How does a small protein grip a largely helical surface where acidic side chains lie beside greasy ones? Covering a carboxylate costs it water, which a partner must replace with hydrogen bonds or opposite charge, while nonpolar patches call for a matching shape. This is the problem posed by a DUF4254 domain-containing protein from Nocardia cyriacigeorgica, and our binder is a nanobody. The structures here are models, so read every effect on binding as a prediction rather than a measurement.

Target sequence: MPIGDNMLPSADELLSAIRCGRTDGAPLREWAWQLAVLYRDLIVDARERTGIRAGISGIVHDIDSWLAGQLPNTRCGPVKGTESLGSVVARLAEAQVVACWELTRLPAGDDRVHRAWVQLAELRDGYDDLVPVVASGRIDLPRSWRGIDDAEREFNDPDYRNRARRERR

Starting nanobody: QVQLVESGGGLVQAGGSLRLSCAASRSILRAYYIGWYRQAPGKQRELVADISRSGSTDYADSVKGRFTIARDNAKNTAYLQMNSLKPEDTAVYYCNARPSYPGGPDLWGQGTQVTVSS

Predicted starting complex, target first:
């Protein structure tokens, strides 16, 4: 059966959490707020880029794991999505953070301000269209995948390089 | 609302050890730099140690080599291991979580008392 109305907030509710931390204890809104903290830091904290991106990936993973635990069993013939819910929420948080940054830094008529606003509006509308389809079980979203990040981390890990060399013996 | 709760304080003899813990109610700590601060009576609050999201640490000169900060993002907890304690380490110890960007939110615990007797 469908999940409760409060489980998947509207874009406005998520954006309220993203802008000002208003979460009302709702887990998805709390994750959205944490994503906003990380994206703001990504702009100003060059030394922590890898740690910040790992944090973003971890939150995306947690959102997707949480959603998987909330959804009913797959219905016969559901539509397949290509983006996880966690990735969608992260993109919305990024768009809001970038839009706020550009709006405070550049003249209102600047093309970058316009592009940031358009991006946010499109993602906001897309999220609101997605919510009822996910809540009703009519779409099957993939789970988060750490993919290239895991491969990159393993390649740069000294223990991995030493293990690979030893295994060739 | 997310709350930070410190634990592990108490009375200890000089030369002893204590481990402070800072727990958060949800998986929020991975988003922040975590710091331990202390405030002795009549003194300004001072940074003791901090740890970045990637695990990079920094220590006040007065505690370097004796204190170790750690974070466990999976348990949503941070720790301060305090070894070779001295009477001058006596203070209320506070856990803090904050972003790097200016004017961002600070999360503070209520503090835990550490008293080192000679």
């Amino acid at each position: 059966m469908p999940i409760g109305d409060n489980m998947l907030p509207s874009a406005d509710e998520l954006l309220s959490a993203i802008r000002c931390g208003r979460t009302d204890g709702a887990p998805l809104r709390e994750w959205a707020w944490q994503l906003a903290v990380l994206y703001r830091d990504l702009i100003v904290d060059a030394r922590e880029r890898t740690g910040i991106r790992a944090g973003i990936s971890g939150i995306v993973h947690d959102i997707d794991s949480w959603l998987a635990g909330q959804l009913p069993n797959t219905r016969c013939g559901p539509v397949k999505g290509t983006e996880s819910l966690g990735s969608v929420v992260a993109r919305l948080a990024e768009a809001q953070v970038v839009a706020c940054w550009e709006l405070t830094r550049l003249p209102a008529g600047d093309d970058r301000v316009h592009r940031a606003w358009v991006q946010l509006a499109e993602l906001r509308d897309g999220y609101d269209d997605l919510v009822p389809v996910v809540a009703s079980g009519r779409i099957d979203l993939p789970r988060s995948w750490r993919g290239i990040d895991d491969a990159e981390r393993e390649f740069n890990d000294p223990d991995y390089r030493n293990r690979a060399r030893r295994e060739r013996r | 609302q997310v709350q930070l709760v410190e634990s592990g304080g108490g009375l200890v003899q000089a030369g002893g050890s204590l481990r402070l813990s800072c727990a958060a109610s949800r998986s929020i700590l991975r988003a922040y730099y975590i710091g331990w601060y202390r405030q002795a009576p009549g003194k300004q609050r001072e940074l003791v140690a901090d740890i970045s999201r990637s695990g990079s640490t920094d220590y006040a000169d007065s505690v370097k080599g004796r204190f170790t900060i750690a974070r466990d993002n999976a348990k949503n907890t941070a720790y301060l291991q305090m070894n070779s304690l001295k009477p001058e380490d006596t203070a209320v110890y506070y856990c803090n979580a904050r972003p790097s960007y200016p004017g961002g939110p600070d999360l503070w615990g209520q503090g835990t008392q550490v008293t080192v007797s000679s």

Numbering runs sequentially along each chain, not by an antibody scheme. The nanobody's CDR1 loop faces the target's Glu30, Gln34, Leu38 and Asp62; CDR2 faces Asp41, Asp45 and Glu48; and CDR3 runs from Trp33 to Asp45. Every substitution is in the nanobody, and each trial modifies the best design so far, the incumbent, which stays unless beaten.

Problem 1. Should we expect arginine 30 to lysine, alanine 31 to methionine and tyrosine 32 to proline, together, to boost binding?

Solution. No, a steep decline is predicted, and the variant cannot be placed reliably. In the incumbent, these CDR1 residues supply a salt bridge to the target's Asp62 and contacts with its Gln34, Val37, Leu38 and Ile59. Lysine has fewer hydrogen-bond donors than arginine and proline constrains the backbone, but we cannot single out a cause.

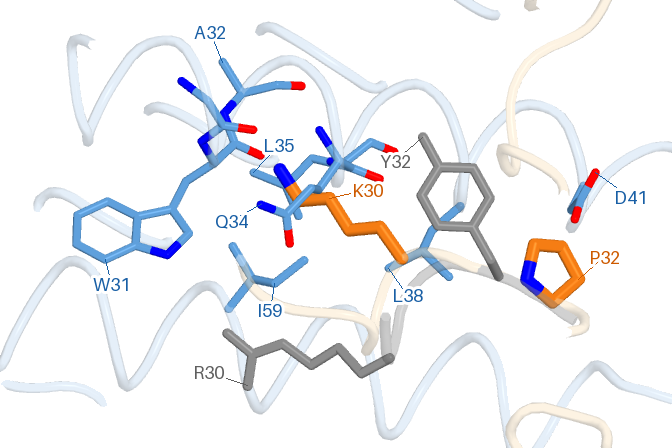
Arginine 30 to lysine and tyrosine 32 to proline, overlaid on the earlier pose near target Gln34, Leu38 and Ile59, with old side chains gray, new ones orange and target residues blue. Only one of the repeated predictions is pictured each time, with dashes for its possible hydrogen bonds; the text counts only contacts that most of the models share.

Problem 2. What is the expected affinity change for isoleucine 28 to methionine, tyrosine 32 to valine and tyrosine 101 to tryptophan?

Solution. A large predicted decrease, with no trustworthy complex. The original CDR1 pair touches the target's Gln34 and Val37, while Tyr101 in CDR3 lies against its Val37 and Arg40. The contacts do not reveal which change hurts.

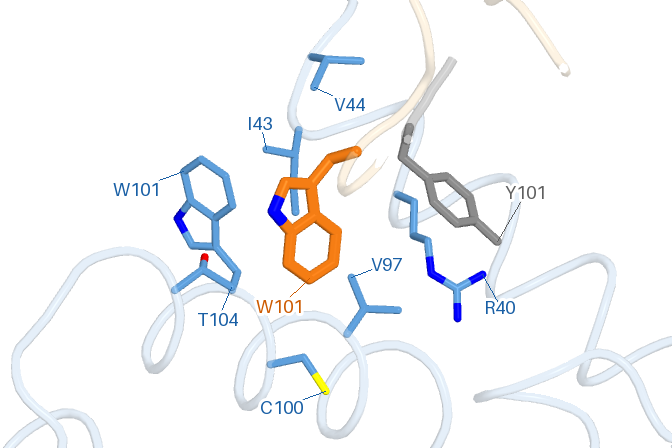
Tyrosine 101 to tryptophan, near target Arg40, Val44 and Trp101.

Problem 3. Our budget covers only variants that improve binding. Does proline 99 to serine qualify?

Solution. It qualifies; predicted binding goes up, and this becomes the incumbent. Either residue only grazes the target's Val37 and Asp41, but CDR3 neighbors gain contacts: Ser100 with Asp41, and Pro105 with Val37. A small residue without proline's ring may let the loop settle closer.

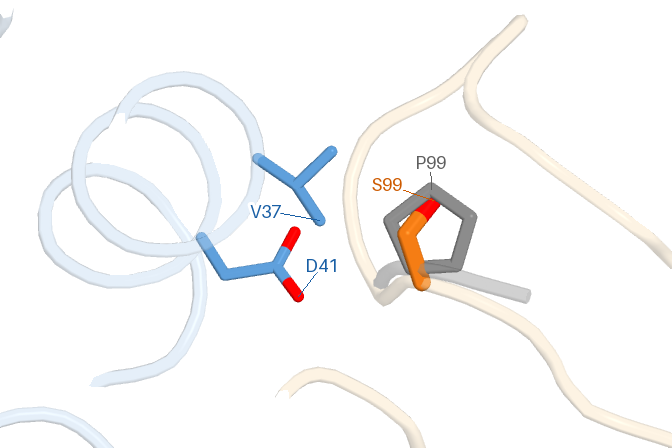
Proline 99 to serine, near target Val37 and Asp41.

Problem 4. Should isoleucine 28 to valine, tyrosine 33 to valine and tyrosine 101 to alanine strengthen binding?

Solution. No, expect essentially no change. Val28 still meets the target's Gln34. Val33 gives up tyrosine's hold on Asp45 and Glu48, and Ala101 loses Val44 while keeping Arg40 and its backbone hydrogen bond to Asp41. The nanobody's Arg30 also drops its bond to the target's Gly58 backbone. Apparently neither tyrosine is indispensable, though effects could offset each other.

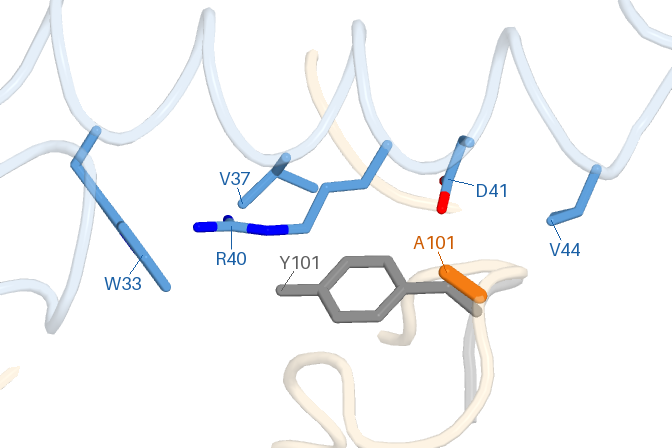
Tyrosine 101 to alanine, near target Arg40, Asp41 and Val44.

Problem 5. What affinity change do we expect from arginine 30 to histidine, arginine 53 to phenylalanine and serine 100 to methionine?

Solution. A sharp computed drop, with no dependable binding geometry. The arginines form salt bridges with the target's Asp62, Asp41 and Asp45, and Ser100 hydrogen-bonds to Asp45. Withdrawing these partners together plausibly leaves the acids unsatisfied.

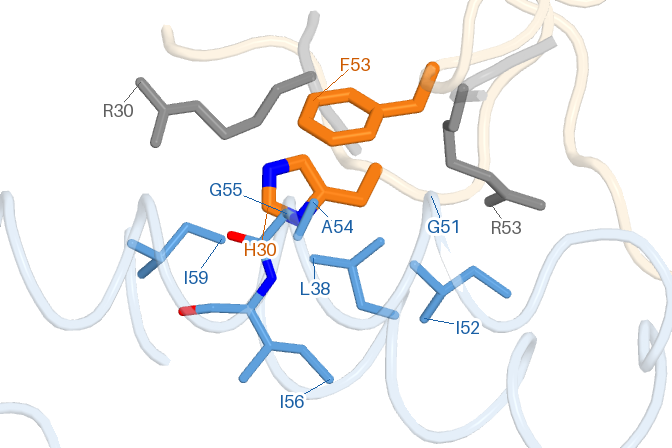
Arginine 53 to phenylalanine and arginine 30 to histidine, overlaid on the earlier pose near target Leu38, Ile52 and Ile59.

Problem 6. If we pay only for better binders, does alanine 31 to glycine make the cut?

Solution. It doesn't; modeled binding goes down. Alanine's methyl group rests against the target's Leu38, whereas glycine only brushes Leu38 and Asp41. Lost nonpolar contact, perhaps with a looser CDR1, would explain the decline.

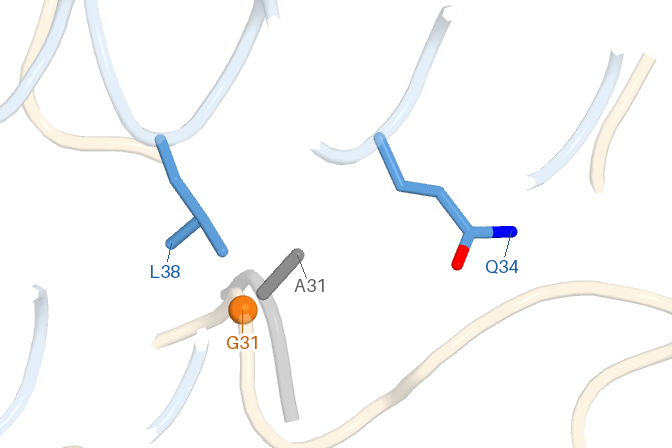
Alanine 31 to glycine, near target Gln34 and Leu38.

Problem 7. Should we expect alanine 31 to isoleucine to boost binding?

Solution. Yes, a boost is predicted, and Ile31 is carried forward. Where alanine reaches only the target's Leu38, isoleucine also meets Gln34 and Val37. Its branched hydrocarbon seems to fill space on the helix that alanine leaves empty.

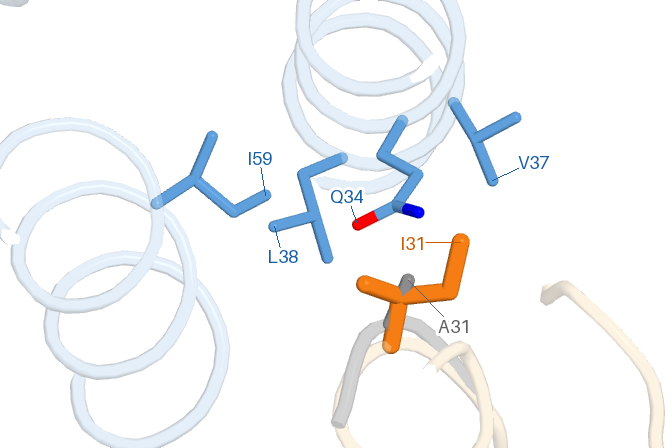
Alanine 31 to isoleucine, near target Gln34, Val37 and Leu38.

Problem 8. What is the expected affinity change for serine 52 to isoleucine?

Solution. A large predicted decrease, and the model finds no convincing placement. Ser52 in CDR2 sits against the target's Glu48 and hydrogen-bonds to it. Isoleucine removes the hydroxyl and adds greasy bulk beside a carboxylate; either could be costly.

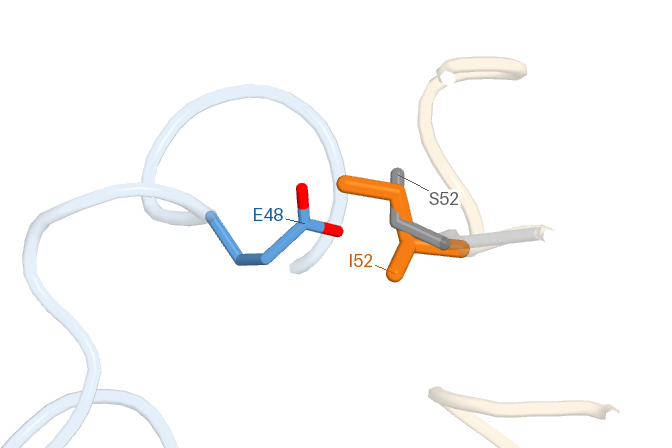
Serine 52 to isoleucine, overlaid on the earlier pose beside target Glu48.

Problem 9. With funds only for improvements, do serine 27 to glutamine, isoleucine 31 to threonine and arginine 53 to isoleucine qualify as a set?

Solution. They don't; predicted binding falls. Ile53 keeps the backbone bond to the target's Glu48 and still touches Gly51 and Ile52, but forfeits salt bridges to Asp41, Asp45 and Glu48. Thr31 loses the target's Val37. Gains such as a backbone bond from Gln27 to the target's Gln34 apparently cannot compensate, though we cannot apportion the loss.

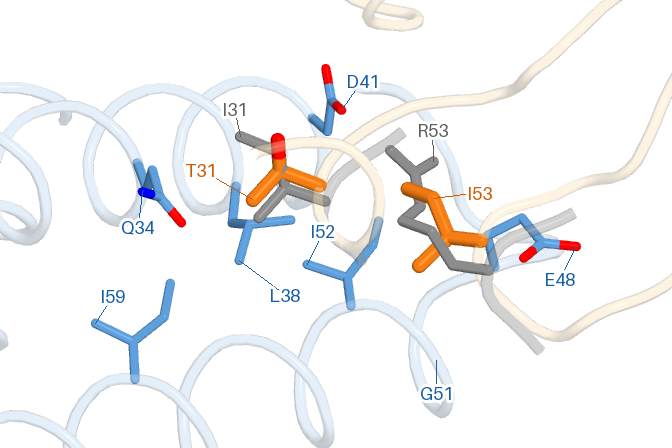
Arginine 53 to isoleucine and isoleucine 31 to threonine, near target Leu38, Asp41, Glu48 and Ile52.

Problem 10. Should isoleucine 31 to arginine, tyrosine 33 to phenylalanine and serine 54 to valine improve binding?

Solution. No, expect a severe decline, with no reliable model of the complex. A charge replaces the hydrocarbon facing the target's Val37 and Leu38, and the hydroxyls bonding to its Asp45 and Glu48 disappear. Since trial 4 tolerates losing Tyr33, suspicion leans toward the other changes.

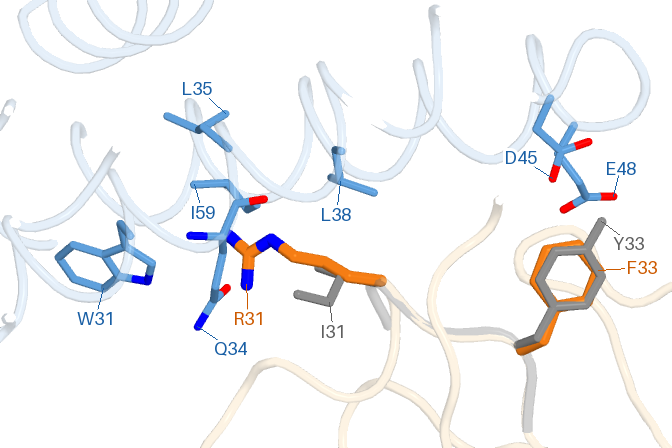
Isoleucine 31 to arginine and tyrosine 33 to phenylalanine, overlaid on the earlier pose near target Leu38, Asp45 and Glu48.

Problem 11. What affinity change should we expect from isoleucine 28 to valine alone?

Solution. None to speak of, by prediction, so Ile28 stays. Both side chains lean on the target's Gln34, suggesting that isoleucine's extra carbon contributes little.

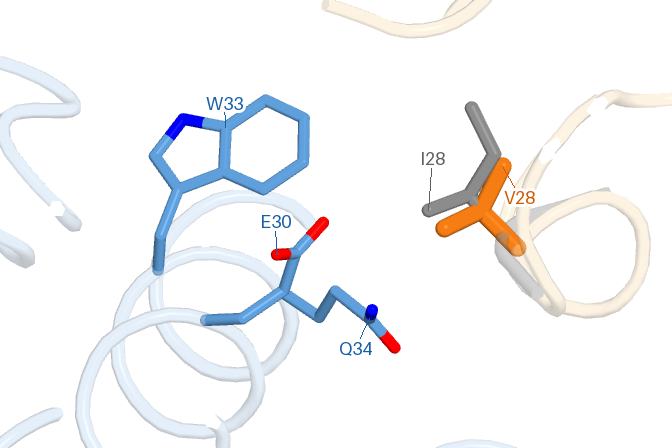
Isoleucine 28 to valine, near target Glu30, Trp33 and Gln34.

Problem 12. We can afford only variants that bind better. Does proline 105 to valine qualify?

Solution. It doesn't; computed binding is flat. Valine keeps this CDR3 position against the target's Trp33 but lets go of Val37, while the nanobody's Tyr33 gains contact with Asp45. Either compact nonpolar residue seems adequate.

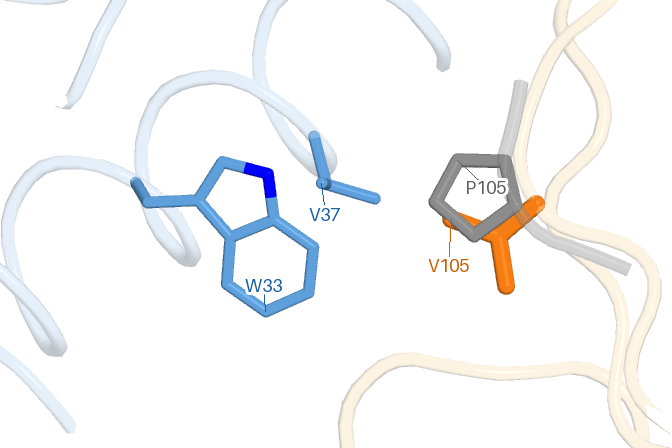
Proline 105 to valine, near target Trp33 and Val37.

Problem 13. Should we expect a boost from arginine 30 to tryptophan, serine 52 to glycine and serine 54 to valine?

Solution. No, a large decline is predicted. Trp30 touches the target's Leu38 and Ile59 but cannot form the Asp62 salt bridge. Both serine hydroxyl bonds to the target's Glu48 vanish, although Val54 keeps the backbone bond. CDR1 contacts also shift toward the target's Trp33. New nonpolar contact seems a poor exchange for the lost polar pairings.

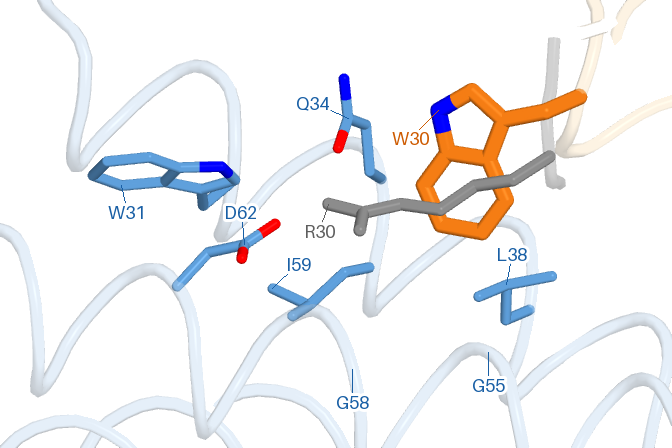
Arginine 30 to tryptophan, near target Leu38, Ile59 and Asp62.

Problem 14. What is the expected affinity change for serine 99 to leucine?

Solution. A steep predicted decrease, leaving the binding mode uncertain. Ser99 scarcely meets the target's Val37 and Asp41, so lost contacts explain little. Leucine may crowd the loop, consistent with serine also beating proline here.

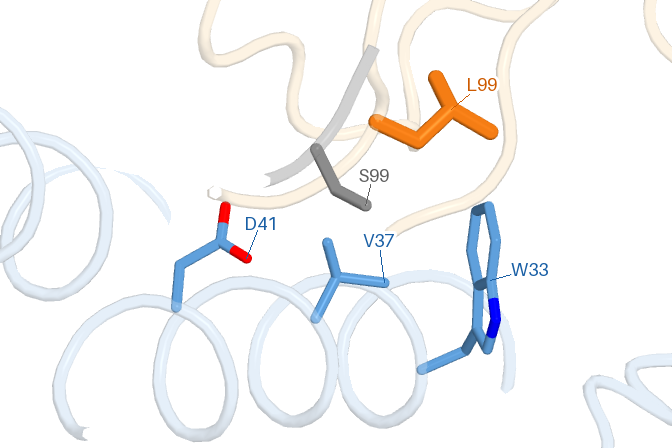
Serine 99 to leucine, overlaid on the earlier pose near target Trp33, Val37 and Asp41.

Problem 15. On a budget reserved for gains, does isoleucine 31 to phenylalanine earn a place?

Solution. It doesn't; modeled binding falls sharply. The ring keeps the target's Gln34 and Leu38 and reaches Gly55 and Ile59, but leaves Val37. Meanwhile the nanobody's Arg30 loses Ile59 and its Arg53 loses Gly51. Phenylalanine may be too bulky, disturbing its neighbors even as it touches more.

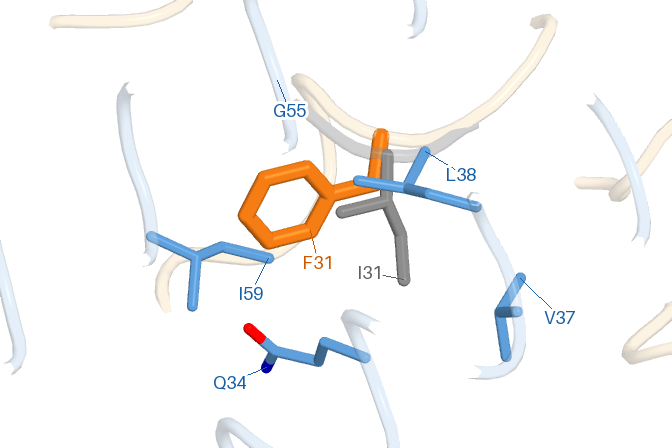
Isoleucine 31 to phenylalanine, near target Val37, Leu38, Gly55 and Ile59.

Problem 16. Should arginine 30 to tyrosine boost binding?

Solution. No, expect a large decline, and no credible docked arrangement. Arg30 lies along the target's Ile59 and pairs with Asp62, and a neutral ring cannot supply that charge. Since the lysine variant also fares badly, albeit with other substitutions, arginine's reach and bonding geometry may matter too.

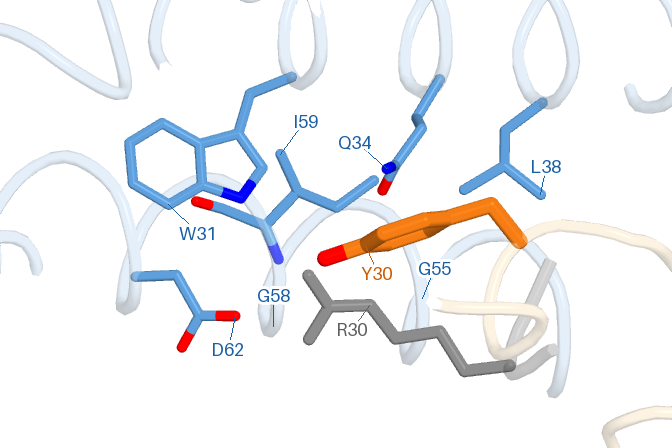
Arginine 30 to tyrosine, overlaid on the earlier pose near target Ile59 and Asp62.

Problem 17. What affinity change do we expect from tyrosine 33 to tryptophan?

Solution. Next to none is predicted. Tryptophan, which also carries a hydrogen-bond donor, reproduces the bond to the target's Asp45 and the contact with Glu48. The larger ring seems to add nothing, and Tyr33 stays.

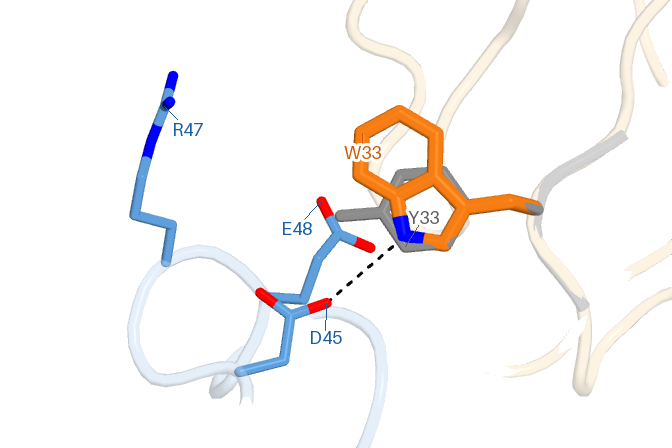
Tyrosine 33 to tryptophan, near target Asp45, Arg47 and Glu48.

Problem 18. Buying only improvements, do we take tyrosine 32 to phenylalanine, tyrosine 101 to phenylalanine and aspartate 106 to glutamate?

Solution. We do; predicted binding rises, and all three are kept. Phe101 retains the target's Arg40, Val44 and Asp41 and adds the target's Trp101. Position 32 remains marginal, and position 106 has no lasting contact before or after. The less polar ring at 101 is a plausible cause, but no variant isolates it.

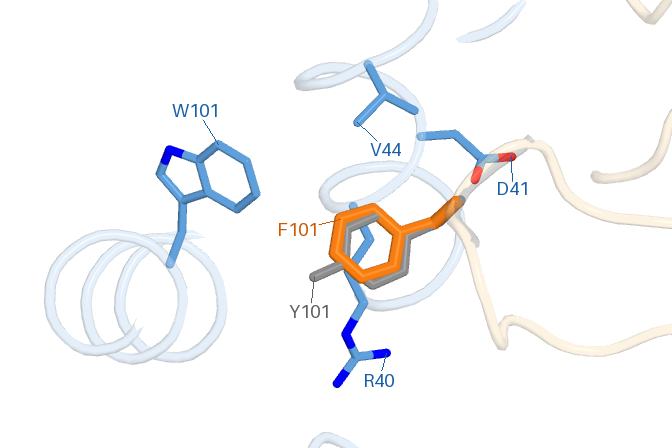
Tyrosine 101 to phenylalanine, near target Arg40, Asp41, Val44 and Trp101.

This incumbent is the best design overall. It carries Ile31, Phe32, Ser99, Phe101 and Glu106, has a confidently modeled interface, and is predicted to bind far better than the start.

Final nanobody: QVQLVESGGGLVQAGGSLRLSCAASRSILRIFYIGWYRQAPGKQRELVADISRSGSTDYADSVKGRFTIARDNAKNTAYLQMNSLKPEDTAVYYCNARSSFPGGPELWGQGTQVTVSS

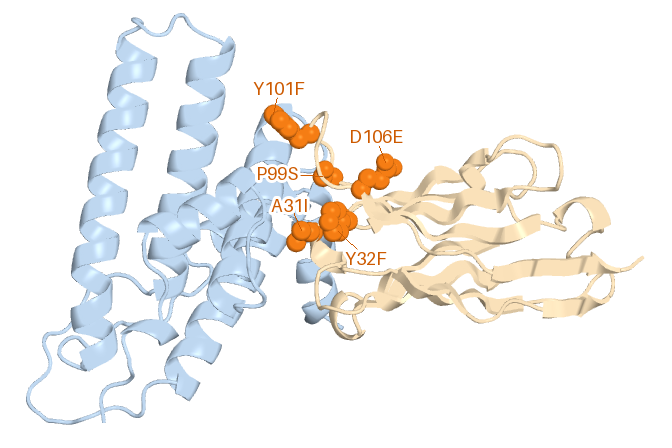
The whole final complex, with the target pale blue, the nanobody pale orange and side chains that differ from the start as orange spheres.

What, then, does this target want? The predictions favor polar partners for its acids: nanobody Arg30 for Asp62, Arg53 for Asp41, Asp45 and Glu48, Ser52 and Ser54 for Glu48, and Ser100 for Asp41 and Asp45. Single substitutions support this at positions 30 and 52; the rest relies on contacts and combined changes.

The predictions also favor a medium, branched hydrocarbon at nanobody position 31 against the target's Val37 and Leu38, a small, unconstrained residue at 99 and, more tentatively, phenylalanine at 101 beside the target's Val44 and Trp101. Positions 28, 33 and 105 tolerate similar side chains without computed gain. Avoid glycine or an aromatic ring at 31, bulk at 99, and exchanging the acids' partners for greasy side chains.